Working along the strand edges of a GIN domain

The binder covers two strands and their adjoining loops near the start of the target, a GIN domain-containing protein from Sphingomonas aerolata. This surface offers exposed backbone, hydrophobic side chains and a few charges. Structures and binding outcomes alike are computed, and nothing here has been measured.

Target: MKGMRLDLAVSGAGSLAVKDAQADQLNATVIGTGRMTLAGRSARARLTVSGPGLIDATALAVDDLVVMQDGVGETRASARRTAQVTNSGAGSVTVAGTAACTVRAAATGPVICGR

Starting binder, a 94-residue minibinder: DVRLRAEDFTVRRLPDGSFEIRFNLAPLAPGERFRIVARRGRRPAEAPERTQYFEIGGMTIEVEGARSVRVEQPSENRIVVTLRDPPDELEVLN

Here is the predicted structure of the unmutated complex.
């Protein structure tokens, strides 16, 4: 797994699923109304949703997570060590797991970060 | 064992040395399966490469042997897979 990098992007209304990711770094971006479903594990993950789309990464085991969300979409994720969440719109971010969580709130959208 | 026509995808090498595989979804039916195999000379017997599986555009894409994979859907009828750690050889199989 060391050195494995996955860069995933959906623009518009498409969908992308990864069932058994095994990565050191996973970057995922949804721009528009599309959807991304991620499962497996990654040491580090960076998830970006811009617009009304969705990243569902609840089945992706992540040690260190960064979430950046802008717009009215949704990010669902899990993290074990650290999570850093920026939510710049009215959409929602949920991070499950035991991670130490830092939230940079710039807008009113809900962030649930469980520990 | 369906063989792909050349019109179903293209492969090119980008200026930075990576490989780009572009799929045209318009003629493809849901459930199609593609396998992209990247090879860097002879594989060591003790360190098998991991296979990554992507479901996108109603298709399954398997990528074997690459250490840096980009998968994007820039439009509803286009899928682009980029291998940034360029292999010595590349096969695209259906």
């Amino acid at each position: 797994m060391k050195g494995m990098r996955l860069d995933l992007a959906v623009s518009g209304a498409g969908s992308l699923a990864v069932k058994d990711a095994q990565a050191d770094q996973l970057n995922a971006t949804v721009i528009g109304t599309g959807r991304m479903t991620l499962a497996g594990r990654s040491a580090r993950a960076r998830l970006t949703v811009s617009g009304p789309g969705l990243i569902d990464a609840t089945a992706l085991a992540v040690d260190d997570l960064v979430v950046m969300q802008d717009g009215v979409g949704e990010t669902r994720a899990s993290a074990r060590r650290t999570a850093q969440v920026t939510n710049s719109g009215a959409g929602s971010v949920t991070v499950a797991g035991t991670a130490a969580c830092t939230v940079r709130a710039a807008a009113t959208g809900p962030v649930i970060c469980g520990r | 064992d369906v063989r792909l026509r050349a019109e179903d995808f293209t492969v090119r090498r980008l200026p930075d040395g990576s490989f780009e595989i572009r799929f045209n979804l318009a003629p493809l039916a849901p459930g199609e399966r593609f396998r992209i195999v990247a090879r860097r000379g002879r594989r060591p017997a003790e360190a098998p490469e991991r296979t990554q599986y992507f479901e996108i555009g109603g298709m399954t894409i398997e990528v074997e042997g690459a250490r840096s994979v980009r998968v994007e859907q820039p439009s509803e009828n286009r899928i682009v897979v980029t291998l940034r750690d360029p292999p010595d050889e590349l096969e695209v199989l259906n």

Two binder strands, around Phe54 and Val71, pair with the target's backbone. Every replacement is in the binder, and each mutant is built on and compared with the current lead, initially the starting design.

1. Neither Phe9 nor Pro27 steadily touches the target. If we put tyrosine in place of Phe9 and alanine in place of Pro27, do we lose predicted affinity? No, we gain it, and this mutant becomes the current lead. Neither new residue makes a lasting contact, so the interface does not explain the gain.

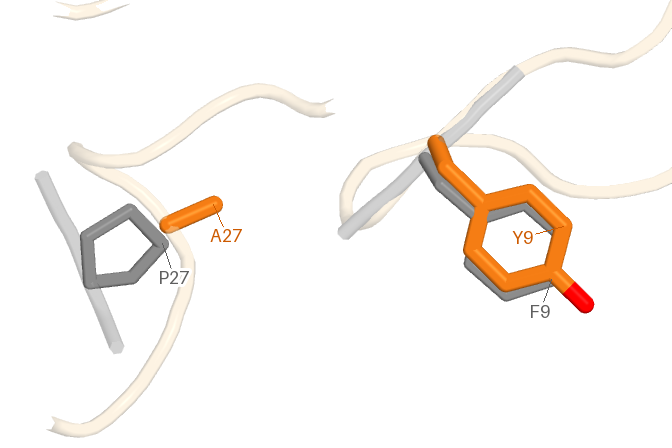
Tyr9 and Ala27, with old side chains gray and new ones orange; target residues, blue elsewhere, are too distant to appear. Dashes in these pictures mark polar contacts in a single prediction; the discussion ignores those that don't recur across predictions.

2. Gln52 lies against the target's Met4 and Leu6 and hydrogen-bonds to its Gln22 backbone, while Gln73 pairs with the target's Ala9 and Ser11 backbone. Does tyrosine in place of Gln52, with alanine in place of Gln73, do anything to predicted binding? Yes, it weakens it. Those contacts all survive, and Ala73 adds the target's Val10, leaving the loss unexplained.

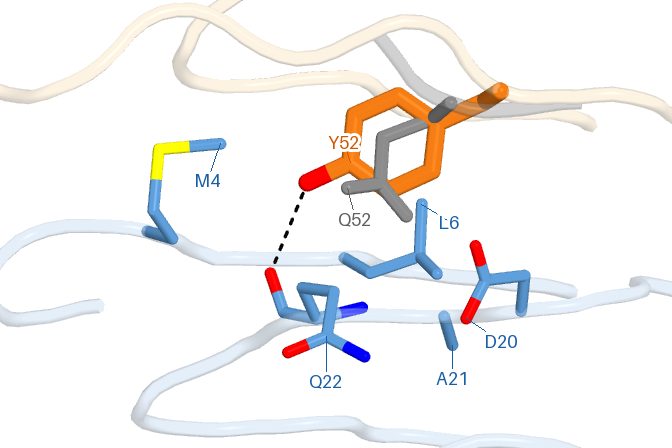
Tyrosine in place of Gln52, near the target's Met4, Leu6 and Gln22.

3. Val69 pairs with the target's Arg5 and Asp7 and touches its Leu6, Arg70 rests against that Asp7, and Gln73 continues the pairing. How is the computed favourability of binding affected by methionine in place of Val69, tyrosine in place of Arg70 and glutamate in place of Gln73? It drops sharply. No reliable bound arrangement emerges. Removing a positive charge beside the aspartate may contribute, but the three replacements cannot be separated.

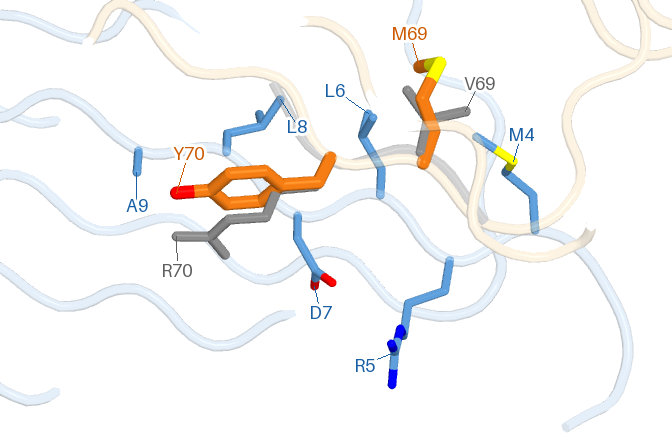
Met69 and Tyr70 beside the target's Met4 through Ala9.

4. Thr51, in a loop, and Leu90, in a strand, have no lasting target contact. With proline in place of Thr51 and alanine in place of Leu90, do we lose predicted affinity? No, it rises, and both join the current lead. Neither engages the target, but the binder's Phe54 now reaches the target's Leu6. Proline may steady the loop leading into that strand, though alanine could matter too.

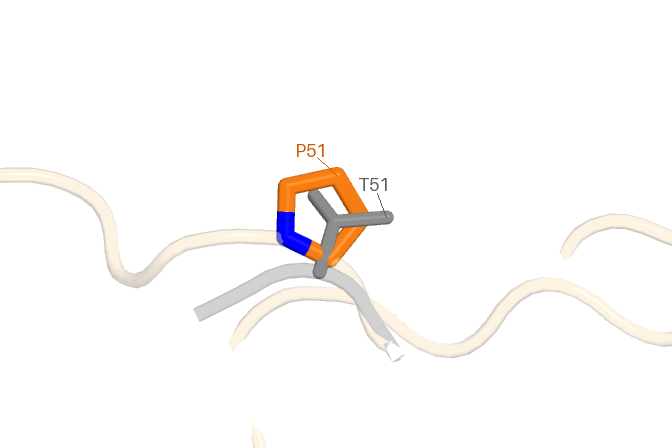
Proline in place of Thr51, with no target residue close enough to draw.

5. Arg50 grazes the target's Gln22, Ser68 grazes its Arg5 and Asp7, and Arg70 leans on that Asp7. Does modelled binding respond to asparagine in place of both Arg50 and Arg70, with glutamate in place of Ser68? Yes, it weakens greatly. The binder docks differently: Asn70 hydrogen-bonds to the target's Ser15, and the other two have no steady partner. Swapping positive for negative charge near the aspartate plausibly disfavours the original arrangement.

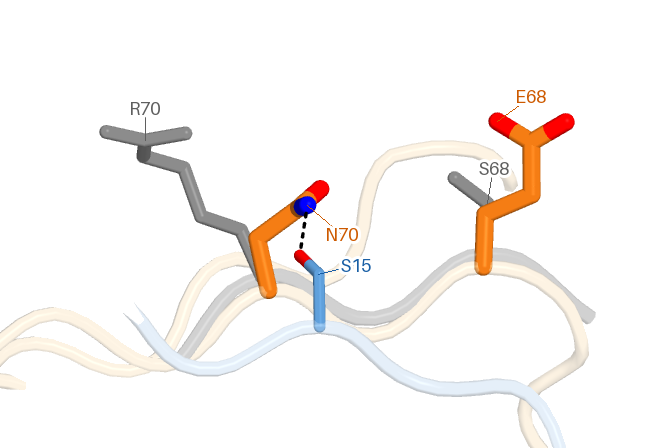
Asn70 and Glu68 with the target's Ser15, the old binder laid onto the new pose.

6. Glu55, Arg67 and Gln73 make backbone hydrogen bonds to the target's Ala17, Arg5, and Ala9 and Ser11, respectively. What happens to the computed favourability of binding with arginine in place of Glu55, glutamate in place of Arg67 and phenylalanine in place of Gln73? It falls steeply. The strands exchange partners: Arg55 pairs with the target's Asp7, Glu67 with its Ser15 and Phe73 with its Lys19. Reversed charges may encourage this, since backbone bonds alone do little to specify alignment.

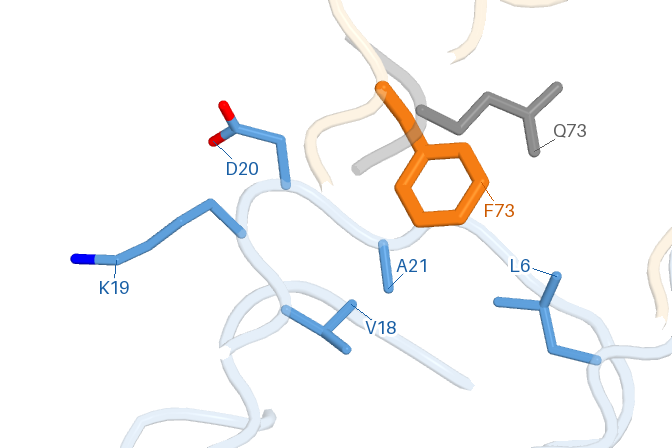
Phe73 near the target's Leu6 and Val18 through Ala21, the old binder laid onto the new pose.

7. Val69 and Gln73 both pair with the target's backbone, and Val69 also touches its Met4. If we put alanine in place of Val69 and phenylalanine in place of Gln73, do we lose predicted affinity? No, it stays about level, and the current lead stands. The pairing holds, Ala69 loses the methionine, and Phe73 meets the target's Val10, Gly14 and Ser15. Gain and loss may cancel, and phenylalanine alone seems unlikely to explain mutant 6.

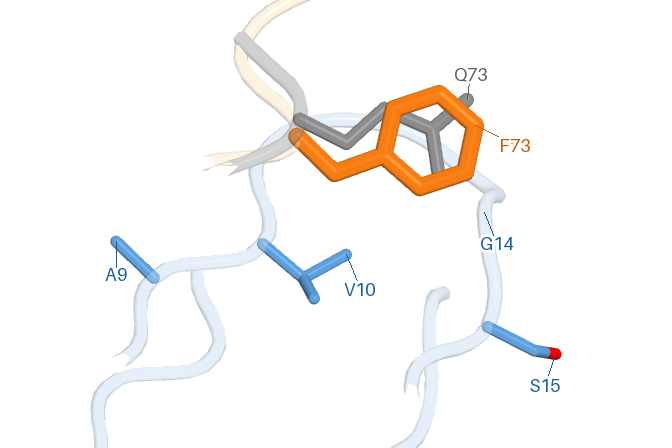
Phenylalanine in place of Gln73, beside the target's Val10, Gly14 and Ser15.

8. Ala27 and Glu46 lack steady target contacts, while Arg67 bonds backbone to backbone with the target's Arg5. Do leucine in place of Ala27, aspartate in place of Glu46 and isoleucine in place of Arg67 alter predicted binding? Yes, they strengthen it, and all three enter the current lead. Ile67 keeps the backbone bond, the other two remain unengaged, and the binder's Gln52 leaves the target's Met4. Removing a positive charge near the target's arginine may help, though that replacement is not tested alone.

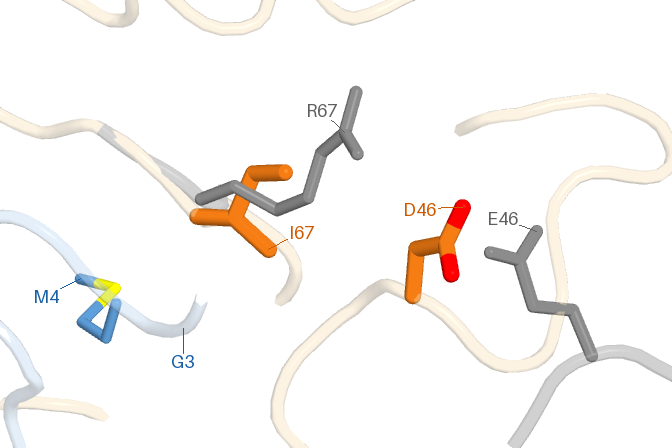
Ile67 and Asp46, with the target's Gly3 and Met4.

9. Glu55 pairs with the target's Ala17 and forms a salt bridge to its Lys19, while Gln73 pairs with its Ala9 and Ser11. How is the computed favourability of binding affected by asparagine in place of Glu55 and threonine in place of Gln73? It goes down. Thr73 adds a hydrogen bond to the target's Ser11 backbone, but neutral Asn55 has no salt bridge, and the binder's Phe54 loses the target's Leu6. Either loss could contribute.

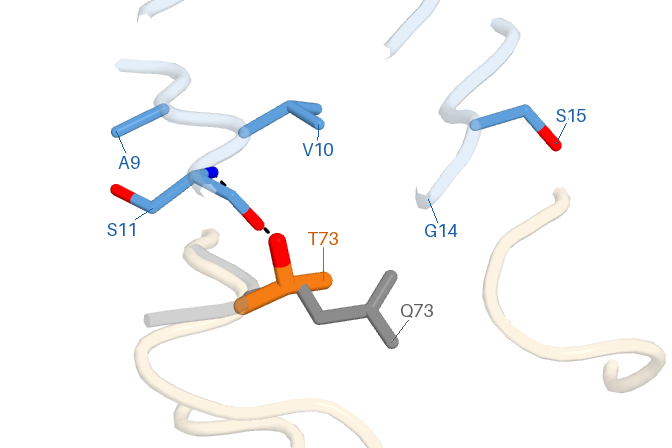
Threonine in place of Gln73, near the target's Ala9, Val10 and Ser11.

10. Arg70 lies against the target's Asp7, and Val71 pairs with its Asp7 and Ala9 while touching its Leu8. With aspartate in place of Arg70 and isoleucine in place of Val71, do we lose predicted affinity? Yes, a great deal. The binder shifts, Asp70 has no steady partner, and Ile71 loses the pairing and only brushes the leucine. Repulsion between the two aspartates is a likely cause.

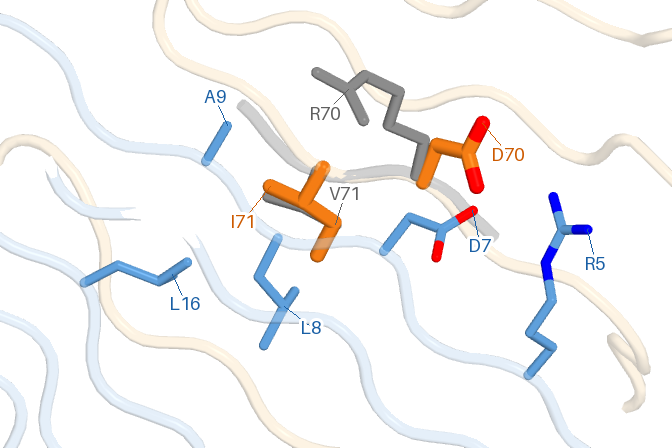
Ile71 and Asp70 near the target's Asp7, Leu8 and Ala9.

11. Arg70 again starts against the target's Asp7, and Gln73 paired with its Ala9 and Ser11. Does glutamate in place of Arg70, with arginine in place of Gln73, do anything to modelled binding? Yes, it weakens it severely. The binder slides, Glu70 forms a salt bridge with the target's Lys19, and Arg73 merely skims that lysine. The binder's Arg84 loses its bridge to the target's Asp7. An acid at 70 seems to favour a different neighbour.

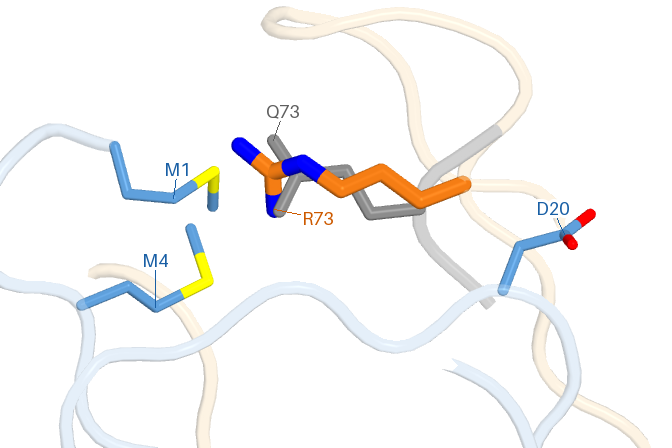
Arg73 with the target's Met1, Met4 and Asp20, the old binder laid onto the new pose.

12. Glu55 bridges to the target's Lys19, and Ile56 nestles against its Leu16. How does the computed favourability of binding change with aspartate in place of Glu55 and tyrosine in place of Ile56? It falls a long way. Asp55 keeps its backbone bond but not the bridge, perhaps being too short. Tyr56 touches the target's Ser15 and Leu16, yet its bulky ring may fit poorly.

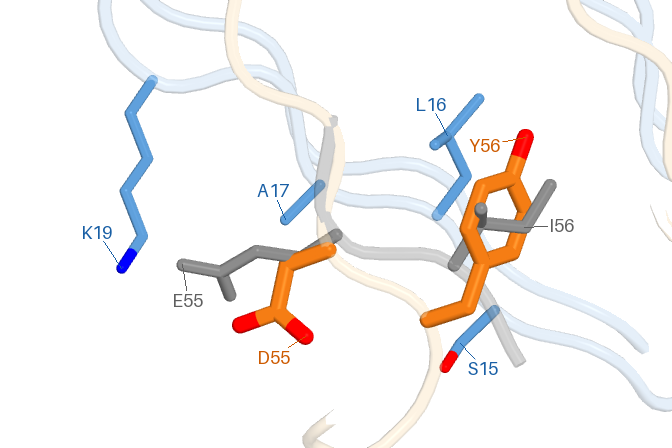
Asp55 and Tyr56 beside the target's Ser15, Leu16, Ala17 and Lys19.

13. Tyr53 skims the target's Ala17 through Lys19, Val71 touches its Leu8, and Gln73 pairs with its Ala9 and Ser11. If we put valine in place of Tyr53, isoleucine in place of Val71 and aspartate in place of Gln73, do we lose predicted affinity? Yes, it falls. These contacts persist and Asp73 adds the target's Val10, though the binder's Glu72 leaves the target's Ala9. The cause is unclear, but Ile71 can evidently pair, which points toward Asp70 in mutant 10.

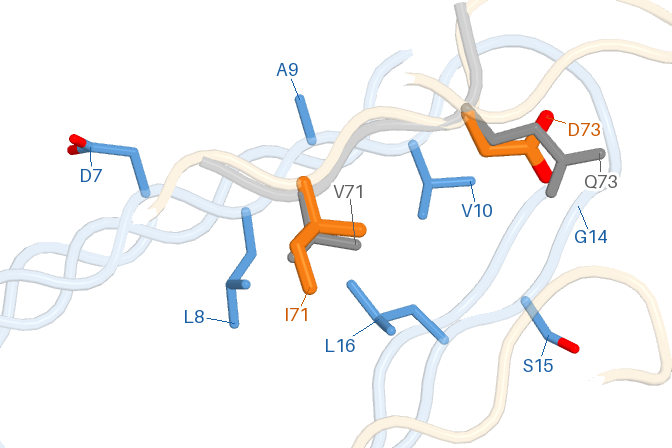
Asp73 and Ile71 near the target's Asp7 through Val10 and Leu16.

14. Gln52 hydrogen-bonds to the target's Gln22 backbone, and Gln73 pairs with its Ala9 and Ser11. Does phenylalanine in place of Gln52, with alanine in place of Gln73, affect predicted binding? Yes, it weakens it. Phe52 trades the hydrogen bond for contact with the target's Met4 and Leu6, while the binder's Phe54 and Ile56 lose leucine contacts. A ring at 52 may crowd the interface, but mutant 2 also carries Ala73, so blame stays uncertain.

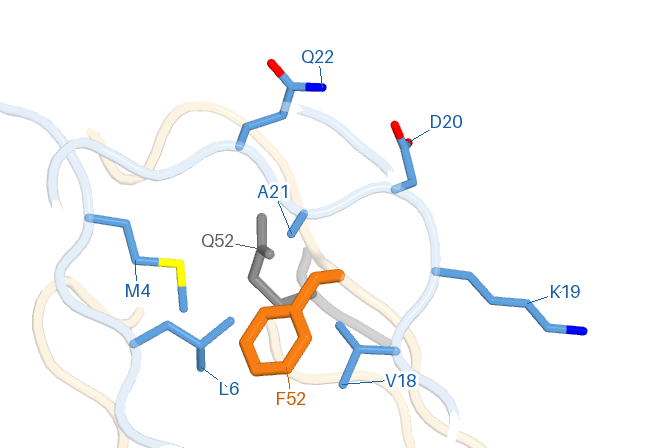
Phenylalanine in place of Gln52, near the target's Met4, Leu6 and Gln22.

15. Pro48 brushes the target's Met4, and Val71 sits against its Leu8. How is the computed favourability of binding affected by methionine in place of Pro48 and threonine in place of Val71? It declines. Met48 finds no steady partner, and Thr71 keeps the pairing but loses the leucine. A hydroxyl probably suits this greasy spot poorly, though losing proline may also matter.

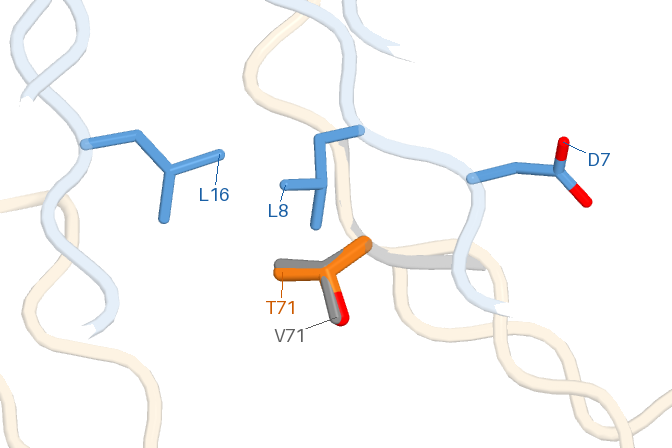
Threonine in place of Val71, beside the target's Asp7, Leu8 and Leu16.

16. Val69 touches the target's Met4, and Arg70 its Asp7. With isoleucine in place of Val69 and lysine in place of Arg70, do we lose predicted affinity? No, it is roughly kept, and the current lead stays. Ile69 additionally reaches the target's Leu6, and Lys70 remains against the aspartate. Preserving the positive charge probably explains the contrast with earlier replacements at 70.

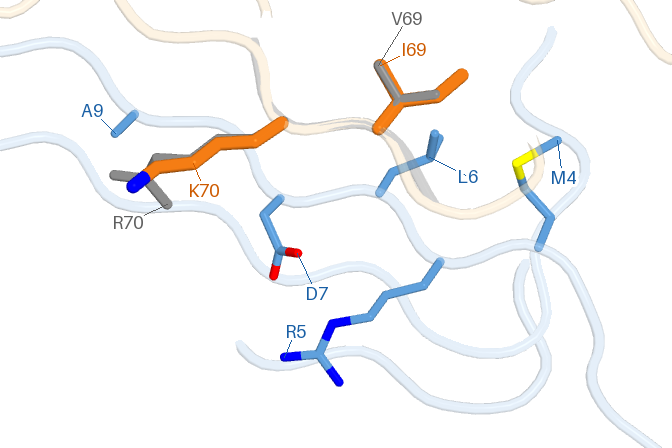
Ile69 and Lys70 near the target's Met4, Leu6 and Asp7.

17. Arg50 rests on the target's Gln22, and Tyr53 grazes its Ala17 through Lys19. Do asparagine in place of Arg50 and arginine in place of Tyr53 do anything to modelled binding? Not really, and neither is retained. Both touch the target only lightly. The salt bridge from the binder's Glu55 also disappears, suggesting that it is not indispensable.

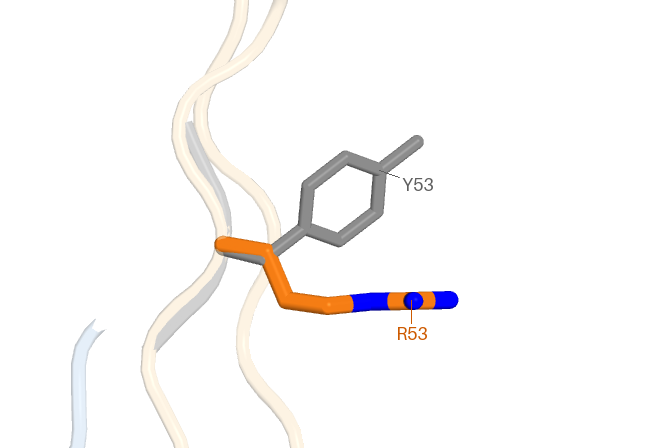
Arginine in place of Tyr53, with no target residue close enough to draw.

18. Glu55 bridges to the target's Lys19, Arg70 meets its Asp7, and Glu72 its Ala9. What becomes of the computed favourability of binding with lysine in place of Glu55, valine in place of Arg70 and aspartate in place of Glu72? It drops heavily. The binder redocks, with Lys55 at the target's Asp7 and Ala9, and Val70 and Asp72 by its Lys19. As in mutant 6, a positive residue at 55 may draw that strand toward the aspartate.

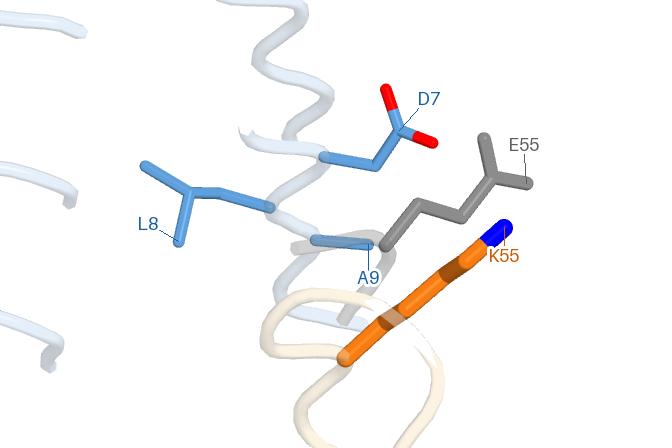
Lys55 beside the target's Asp7, Leu8 and Ala9, the old binder laid onto the new pose.

The best design is mutant 8, carrying Tyr9, Leu27, Asp46, Pro51, Ile67 and Ala90. It is predicted to bind far better than the start, with a confidently modelled interface.

Final binder: DVRLRAEDYTVRRLPDGSFEIRFNLALLAPGERFRIVARRGRRPADAPERPQYFEIGGMTIEVEGAISVRVEQPSENRIVVTLRDPPDEAEVLN

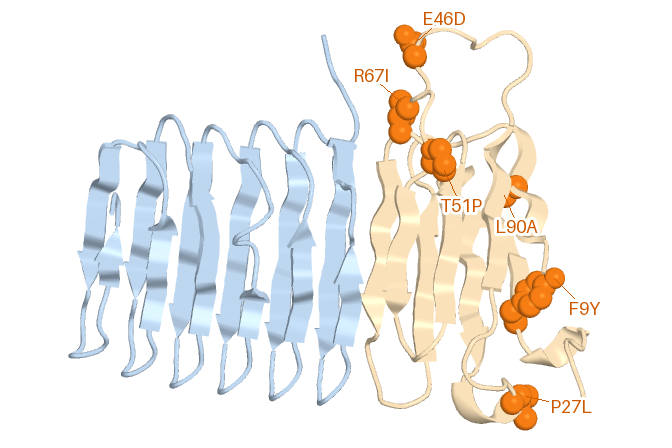
The final complex, target pale blue and binder pale orange, with side chains that differ from the start as orange spheres.

The predictions favour preserving backbone pairing from binder positions 67, 69, 71 and 73 to the target's Arg5, Asp7, Ala9 and Ser11, and from 55 to its Ala17. Hydrophobic side chains accompany it: the binder's Phe54 covers the target's Leu6, Leu8, Leu16 and Val18, with Ile56 and Val71 against that leucine patch. Position 69 accepts alanine or isoleucine in the combinations tried.

Charge appears to set the alignment. The models favour arginine or lysine at binder position 70, with Arg84 also meeting the target's Asp7, glutamate at 55 facing its Lys19, and perhaps an uncharged residue at 67. Glutamine remains the safest choice at 52 and 73. With the caveat that replacements come in groups, the predictions argue against losing the positive charge at 70, adding one at 55, aromatic rings at 52 or 56, and a polar side chain at 71.